# Nanobody edits against FliT

The target is the flagellar protein FliT from Burkholderiaceae.

Target sequence: MTWTDDQLADYETALETIGNVIAIASRDITEEREKSRPDVRRIDELLELQKRLSGERRSLRIDDDAAVQKAIAAYGQIVRSSELAR

Starting nanobody, numbered sequentially rather than by an antibody scheme: EVQLVESGGGLVQAGGSLRLFCAASGFSFKFYIMAWLRQAPGKRREWVALIAKGGNTNYAKSVKDRFTISRDNAKNTVSLQMNSLKPEDTAIYFCAKVDIIGGKASLSWGQGTQVTVSS

In silico complex, binder last:
Amino acid sequence: MTWTDDQLADYETALETIGNVIAIASRDITEEREKSRPDVRRIDELLELQKRLSGERRSLRIDDDAAVQKAIAAYGQIVRSSELAR
Amino acid sequence: EVQLVESGGGLVQAGGSLRLFCAASGFSFKFYIMAWLRQAPGKRREWVALIAKGGNTNYAKSVKDRFTISRDNAKNTVSLQMNSLKPEDTAIYFCAKVDIIGGKASLSWGQGTQVTVSS
Repeated sequence: MTWTDDQLADYETALETIGNVIAIASRDITEEREKSRPDVRRIDELLELQKRLSGERRSLRIDDDAAVQKAIAAYGQIVRSSELAR
Repeated sequence: EVQLVESGGGLVQAGGSLRLFCAASGFSFKFYIMAWLRQAPGKRREWVALIAKGGNTNYAKSVKDRFTISRDNAKNTVSLQMNSLKPEDTAIYFCAKVDIIGGKASLSWGQGTQVTVSS
């Protein structure tokens, strides 16, 4: 069994990208909780998102190319959109 | 200078266990993927297991559920616990530092440690 350079690079990118979305959610939860009237439903949705992403990151395998590429594409857009909205 | 020193190899009966160790120095250990590879006589070097910076592990299909890779970032060590050993596990085992530069893997590895599994 041989993992390729591309598989290694993409796996590291996918893990990093998922981690970045989890971090964005943590920032958004903190900001929401500091409001005078926090939106509890939004906080719950962000916490559930973090739970799903943590599970996805934990189960991600280097040779599951579809899952790795999906994570990069889907979550990379979220990270870029969050940075541009600043 | 990157140094990787493997140890713990030896001769073992099929069904037995061994634990390999790798002492790493000369680089910021916790920031790199670490791996074990092996090379049997007449065969190409193959991936056995890898452990990512955050601790995620991956295994070759042939060793999954029998081998366990672990790392100790405080001691700069990587270990490979090998259980239920088979004669086809006979090989020189190499500890490797994996550096990904521009989408290309660059591996540094040590001299290796011999594992021989007799039937």

All structures and binding outcomes here are predictions from a modeled interface, not measurements.

## N56F, Y59K and I100H

With N56F and Y59K in CDR2 and I100H in CDR3, the binder is predicted to underperform the starting design, which remains the baseline. In that design, binder N56 rests against target L15 and hydrogen bonds to the backbone of target R57. Binder Y59 only grazes target M1 and W3, while binder I100 lies across target L8, A9 and E12. The candidate cannot be placed reliably on FliT, and no single edit can be blamed.

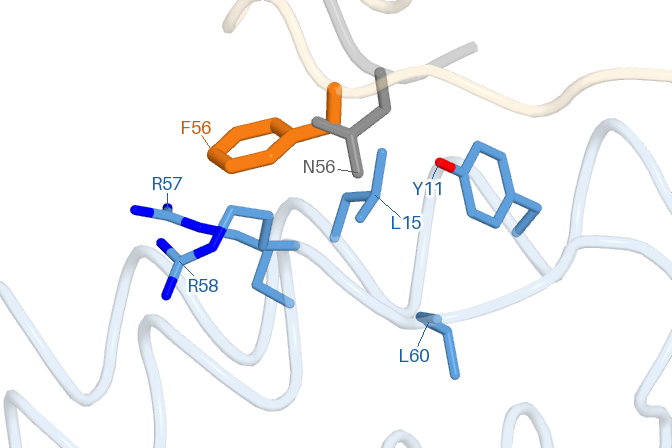
N56F near target Y11, L15, R57 and R58, with the old side chain gray, the new one orange and target residues blue. Here and below, any dashes link polar atoms that lie close in one sampled model; the description keeps to bonds found in a majority of the models.

## V98W

After V98W in CDR3, the binder is expected to show a large loss in affinity relative to the baseline. Binder V98 has no lasting contact with FliT, and the candidate has no dependable bound model, so contacts do not explain the loss. The bulky indole may disturb the shape of CDR3.

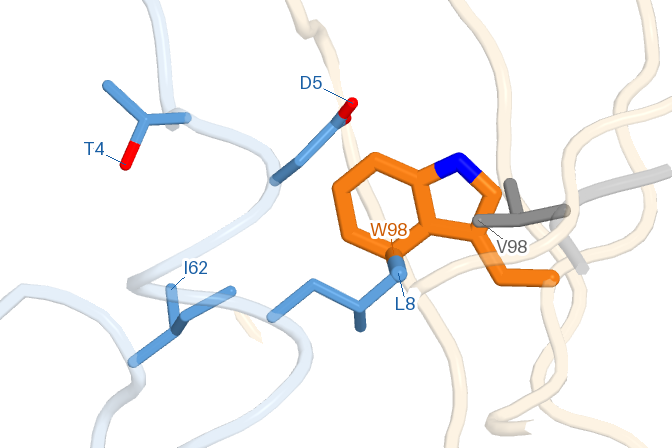
V98W with target T4, D5, L8 and I62.

## L50N

Against FliT, the L50N candidate is predicted to perform far worse than the baseline. Binder L50, in CDR2, nestles against target W3 and I62. The candidate's binding geometry is uncertain, but a polar amide is probably a poor substitute for leucine beside these hydrophobic side chains.

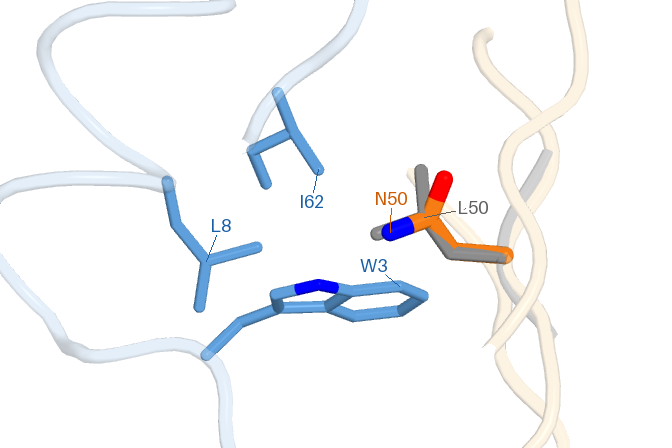
L50N laid onto the baseline pose, with target W3, L8 and I62.

## G103R

The prediction for G103R in CDR3 is probably tighter binding than the baseline. The glycine only skims target D5, D6 and A9. The arginine forms salt bridges with target D6 and D10 and leans on A9, and binder N56 gains a hydrogen bond to target Y11. A long, positive side chain seems well matched to this acidic stretch of helix. G103R joins the baseline.

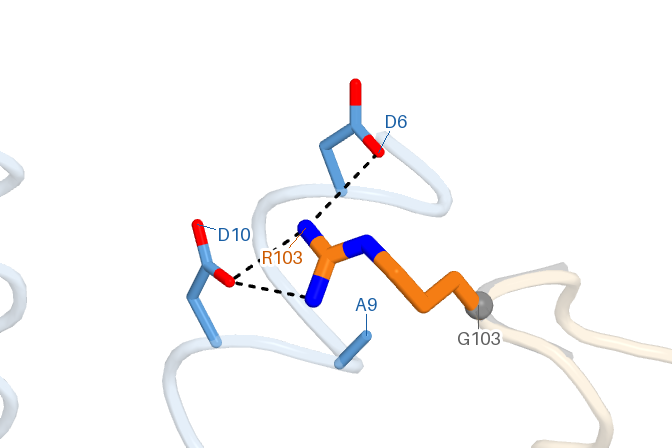
G103R with target D6, A9 and D10.

## T57V, I100R and K104F

In this binder, T57V in CDR2 with I100R and K104F in CDR3 reduces predicted binding. Binder R100 keeps contact with target A9 and E12 and adds a salt bridge to E12, but gives up L8. Binder position 57 still has no stable partner, and 104 still only brushes target D5. Binder N56 also trades its hydrogen bond to target Y11 for one to the backbone of target R58. The lost hydrophobic contact may outweigh the new charge pair, though the edits are not separated. None is kept.

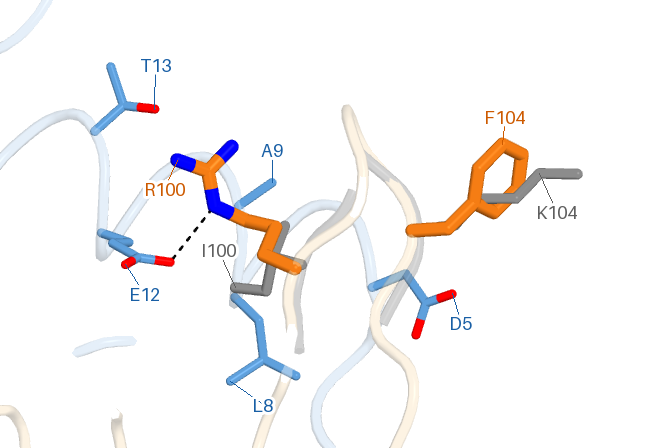
I100R and K104F with target D5, L8, A9 and E12.

## N56W

With N56W in place in CDR2, the modeled binder appears to outbind the baseline. The asparagine touches target L15 and hydrogen bonds to target Y11. Tryptophan loses that bond but spreads over target L15, R57 and R58. Its longer reach plausibly helps, since arginine side chains offer nonpolar stems as well as charged tips. N56W is carried forward with G103R.

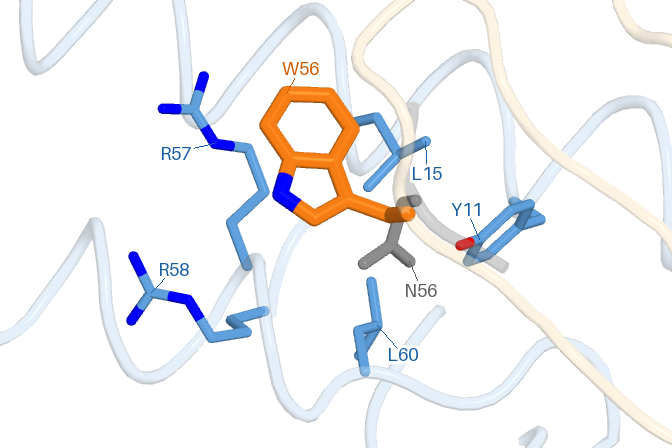
N56W with target Y11, L15, R57 and R58.

## W56K

After W56K, the binder is expected to lose much affinity relative to the baseline. The tryptophan's packing against target L15, R57 and R58 gives way to glancing contacts with target Y11, R57 and R58. Lysine also brings a positive charge toward two arginines, which probably repel it. Binder W56 stays.

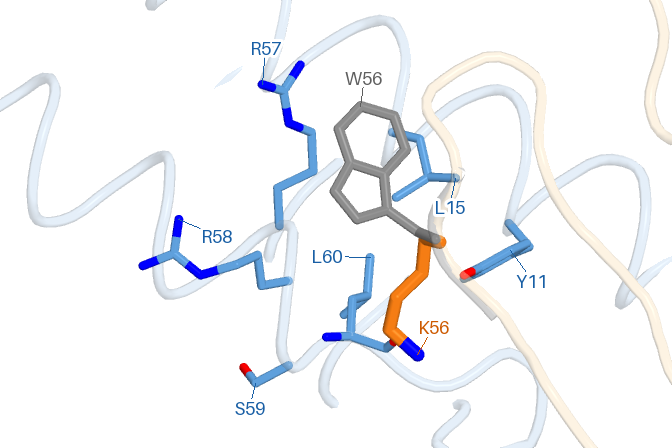
W56K with target Y11, L15, R57 and R58.

## W56Q

Against FliT, the W56Q candidate is computed to perform about on par with the baseline. Glutamine keeps contact with target L15 and R57, though not R58. An aromatic ring therefore seems unnecessary, and an uncharged side chain with enough reach may suffice. The baseline keeps W56.

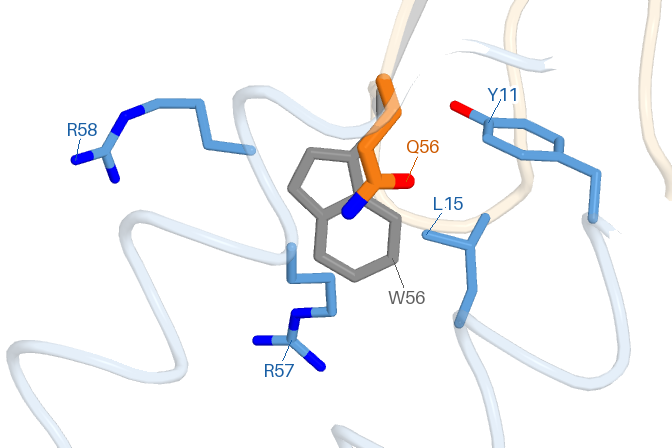
W56Q with target Y11, L15, R57 and R58.

## K30S

The prediction for K30S in CDR1 is binding probably indistinguishable from the baseline. Neither lysine nor serine makes a persistent contact with FliT here, which fits a position outside the interface. The edit is not kept.

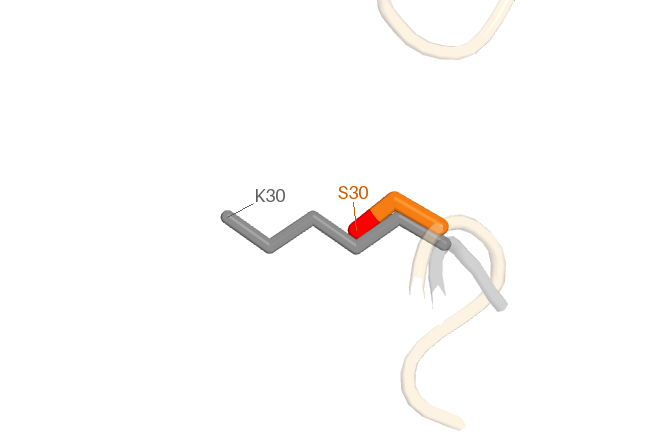
K30S, with no target residue close enough to be drawn.

## K53L, I100P and R103E

In this binder, K53L in CDR2 with I100P and R103E in CDR3 sharply reduces predicted binding. No trustworthy complex emerges, so the explanation rests on the old contacts. K53L removes the charge that pairs with target E12. I100P replaces the side chain covering target L8, A9 and E12 and may distort the loop. R103E puts an acid where arginine pairs with target D6 and D10. Any of these could contribute, and all are dropped.

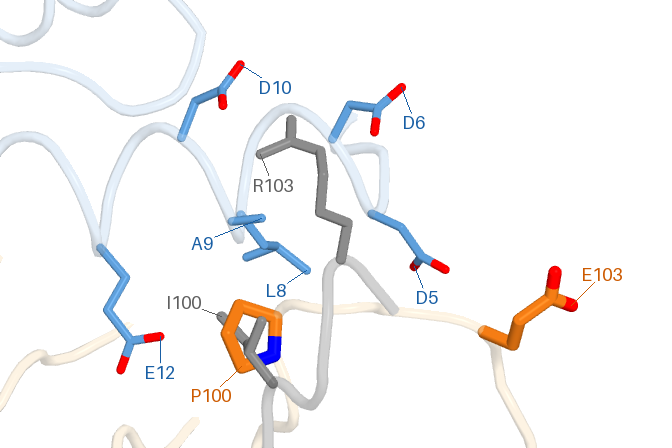
I100P and R103E laid onto the baseline pose, with target D6, L8, A9, D10 and E12.

## I100Y

With I100Y in place, the binder is predicted to fall far short of the baseline. Isoleucine fits against target L8, A9 and E12 on the helix surface, whereas the tyrosine candidate has no reliable placement. There may be too little room for a long, rigid ring with a polar tip.

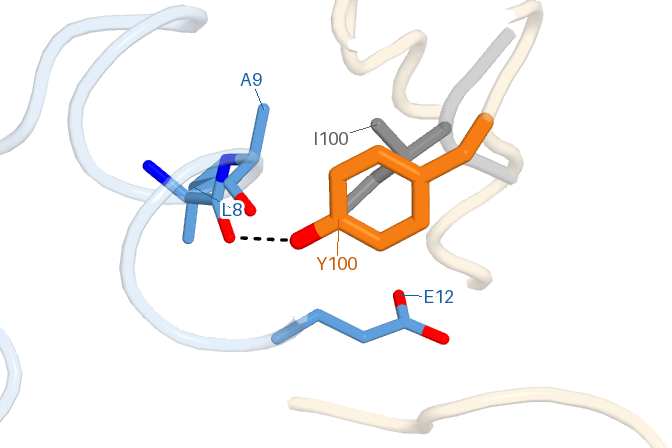
I100Y with target L8, A9 and E12.

## N58Y

After N58Y in CDR2, the binder is expected to show a steep drop in affinity from the baseline. Binder N58 sits against target W3 and I62 and hydrogen bonds to target Y11 and the I62 backbone. The candidate's pose is unresolved, but tyrosine is probably too large for this spot and unable to reproduce the amide's bonds.

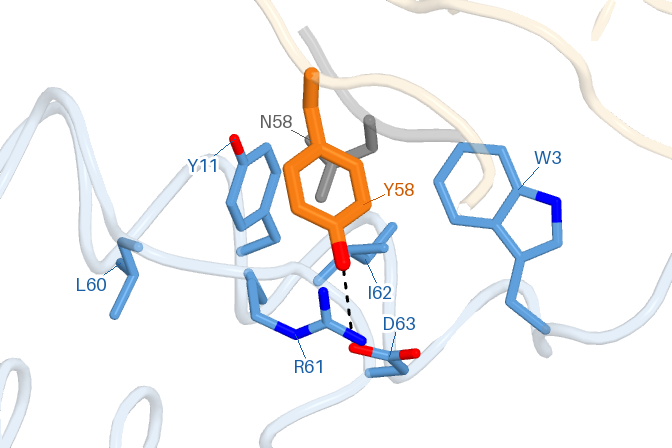
N58Y with target W3, Y11, I62 and D63.

## I33M, W56Q and T57E

Against FliT, the candidate with I33M in CDR1 and W56Q and T57E in CDR2 is predicted to perform better than the baseline. Binder I33 grazes target E12, and methionine extends this light contact to target L8 and Y11. Binder Q56 loses the tryptophan's contact with target L15, but stays against target R58 and hydrogen bonds to the backbone of target R57. Binder position 57, previously unengaged, now hydrogen bonds to target R61 through its own backbone, so the glutamate's charge is not clearly involved.

Nearby, binder L50 gains packing with target L8 and Y11, and binder N58 with target Y11, suggesting that CDR2 seats more closely. W56Q alone is about neutral, and the gain cannot be assigned to one edit. All three enter the baseline.

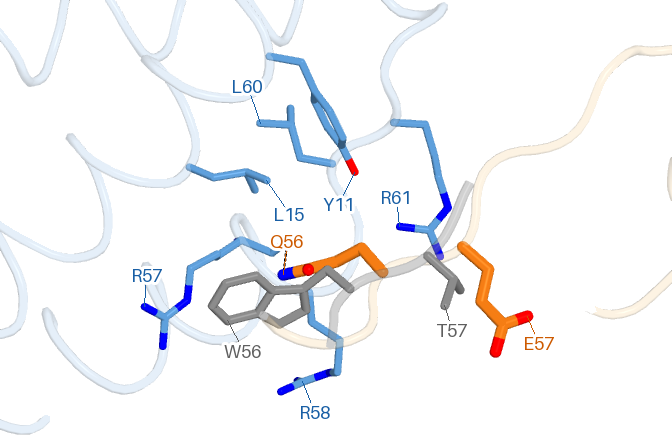
W56Q and T57E with target Y11, L15, R57, R58 and R61.

## K104T

The prediction for K104T in CDR3 is probably much the same affinity as the baseline. Both side chains make only faint contact with target D5. The salt bridge from binder K53 to target E12 disappears without evident cost, hinting that it is not essential. Binder K104 stays.

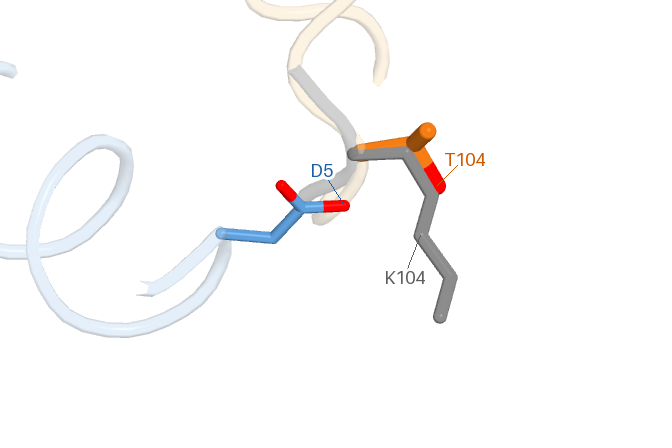
K104T with target D5.

## E57V, R103V and K104N

In this binder, combining E57V, R103V and K104N greatly weakens predicted binding. Binder V57 loses the backbone hydrogen bond to target R61, binder V103 cannot form salt bridges with target D6 and D10, and binder position 104 remains marginal. Binder Q56 shifts from target R57 and R58 to L15, and binder N58 loses packing with target Y11, although binder A105 gains some with target D5. The missing salt bridges are a likely cause, but the edits are not isolated. None is kept.

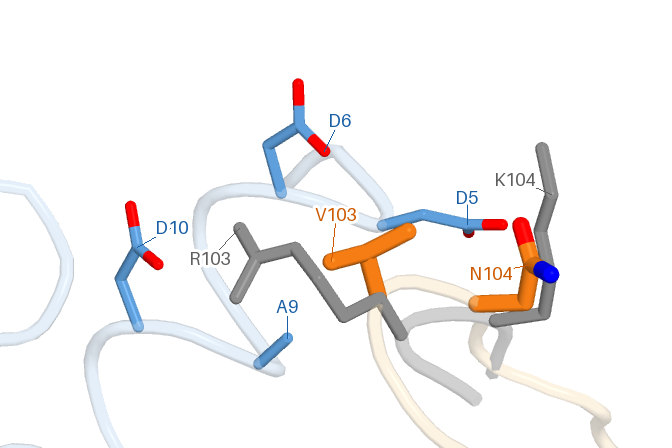
R103V and K104N with target D5, D6, A9 and D10.

## N58Y alongside M33, Q56 and E57

With N58Y placed in the updated baseline, the binder is predicted to underperform it by a wide margin. Binder N58 now lies against target Y11 as well as W3 and I62, with its hydrogen bonds intact. Tyrosine again yields no credible bound arrangement, suggesting that the neighboring edits make no room for it.

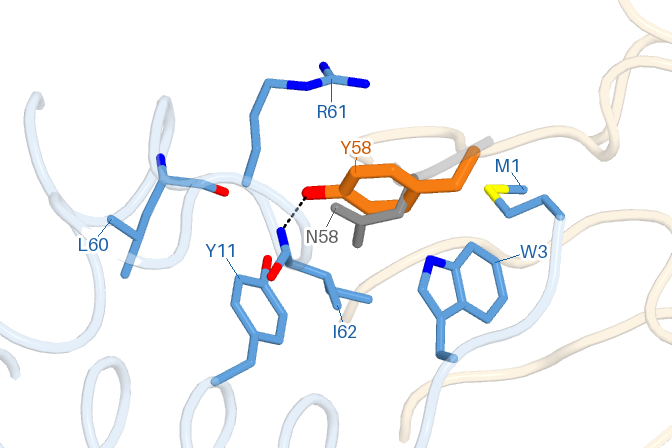
N58Y with target M1, W3, Y11 and I62.

## N58G

After N58G, the binder is expected to lose affinity relative to the baseline. Glycine lacks the asparagine's hydrogen bonds and scarcely reaches target W3 and I62. Binder L50 shifts from target L8 and Y11 to I62, and binder K53 loses its salt bridge to target E12. The penalty is smaller than with tyrosine, perhaps because a gap is easier to tolerate than crowding. Binder N58 stays.

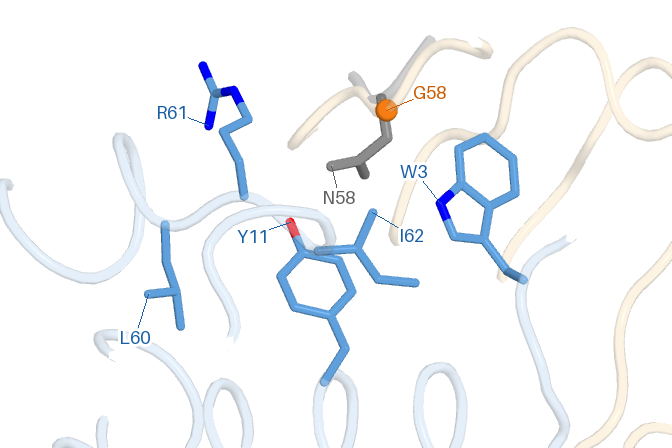
N58G with target W3, Y11, R61 and I62.

## Final design: I33M, N56Q, T57E and G103R

The best design overall carries these four edits relative to the start. It is predicted to bind far better than the starting nanobody, and its interface is modeled with confidence.

Final sequence: EVQLVESGGGLVQAGGSLRLFCAASGFSFKFYMMAWLRQAPGKRREWVALIAKGGQENYAKSVKDRFTISRDNAKNTVSLQMNSLKPEDTAIYFCAKVDIIGRKASLSWGQGTQVTVSS

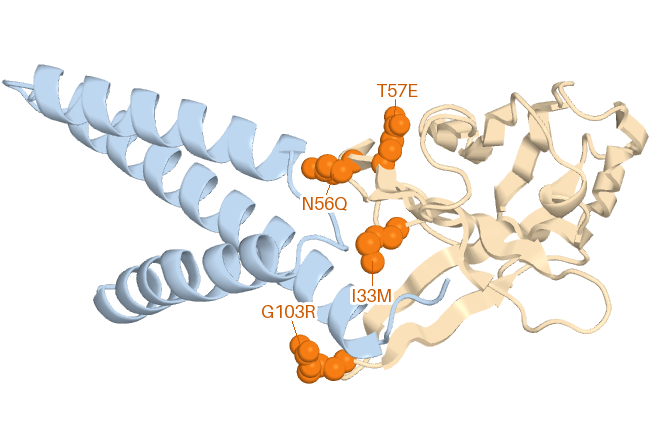
The final complex, with FliT pale blue, the binder pale orange and side chains that differ from the start as orange spheres.

## What the predictions favor against FliT

The predictions favor a close fit to the patch formed by target W3, L8, Y11 and I62. Binder position 50 suits a hydrophobic leucine, and 58 suits asparagine, a compact amide that both packs and hydrogen bonds. Binder framework residues E46, W47 and A60 hold the target's N-terminal end, and the backbone of binder A105 bonds to target D5, though no candidate tests these positions.

Along the acidic helix, they favor arginine at binder 103 to pair with target D6 and D10, and a compact aliphatic side chain, isoleucine, at binder 100. Binder K53 pairs with target E12 and E16, although the E12 bridge seems dispensable. Beside target R57 and R58, binder 56 does best with an uncharged side chain of good reach, glutamine or tryptophan. Binder M33 and E57 are supported only in combination with Q56, while binder 30 and 104 tolerate the small polar residues tried singly.

The predictions disfavor asparagine at binder 50, lysine at 56, tyrosine or glycine at 58, and bulky aromatics at 98 or 100. Replacing binder R103 also looks costly, though its substitution by glutamate or valine is seen only alongside other edits.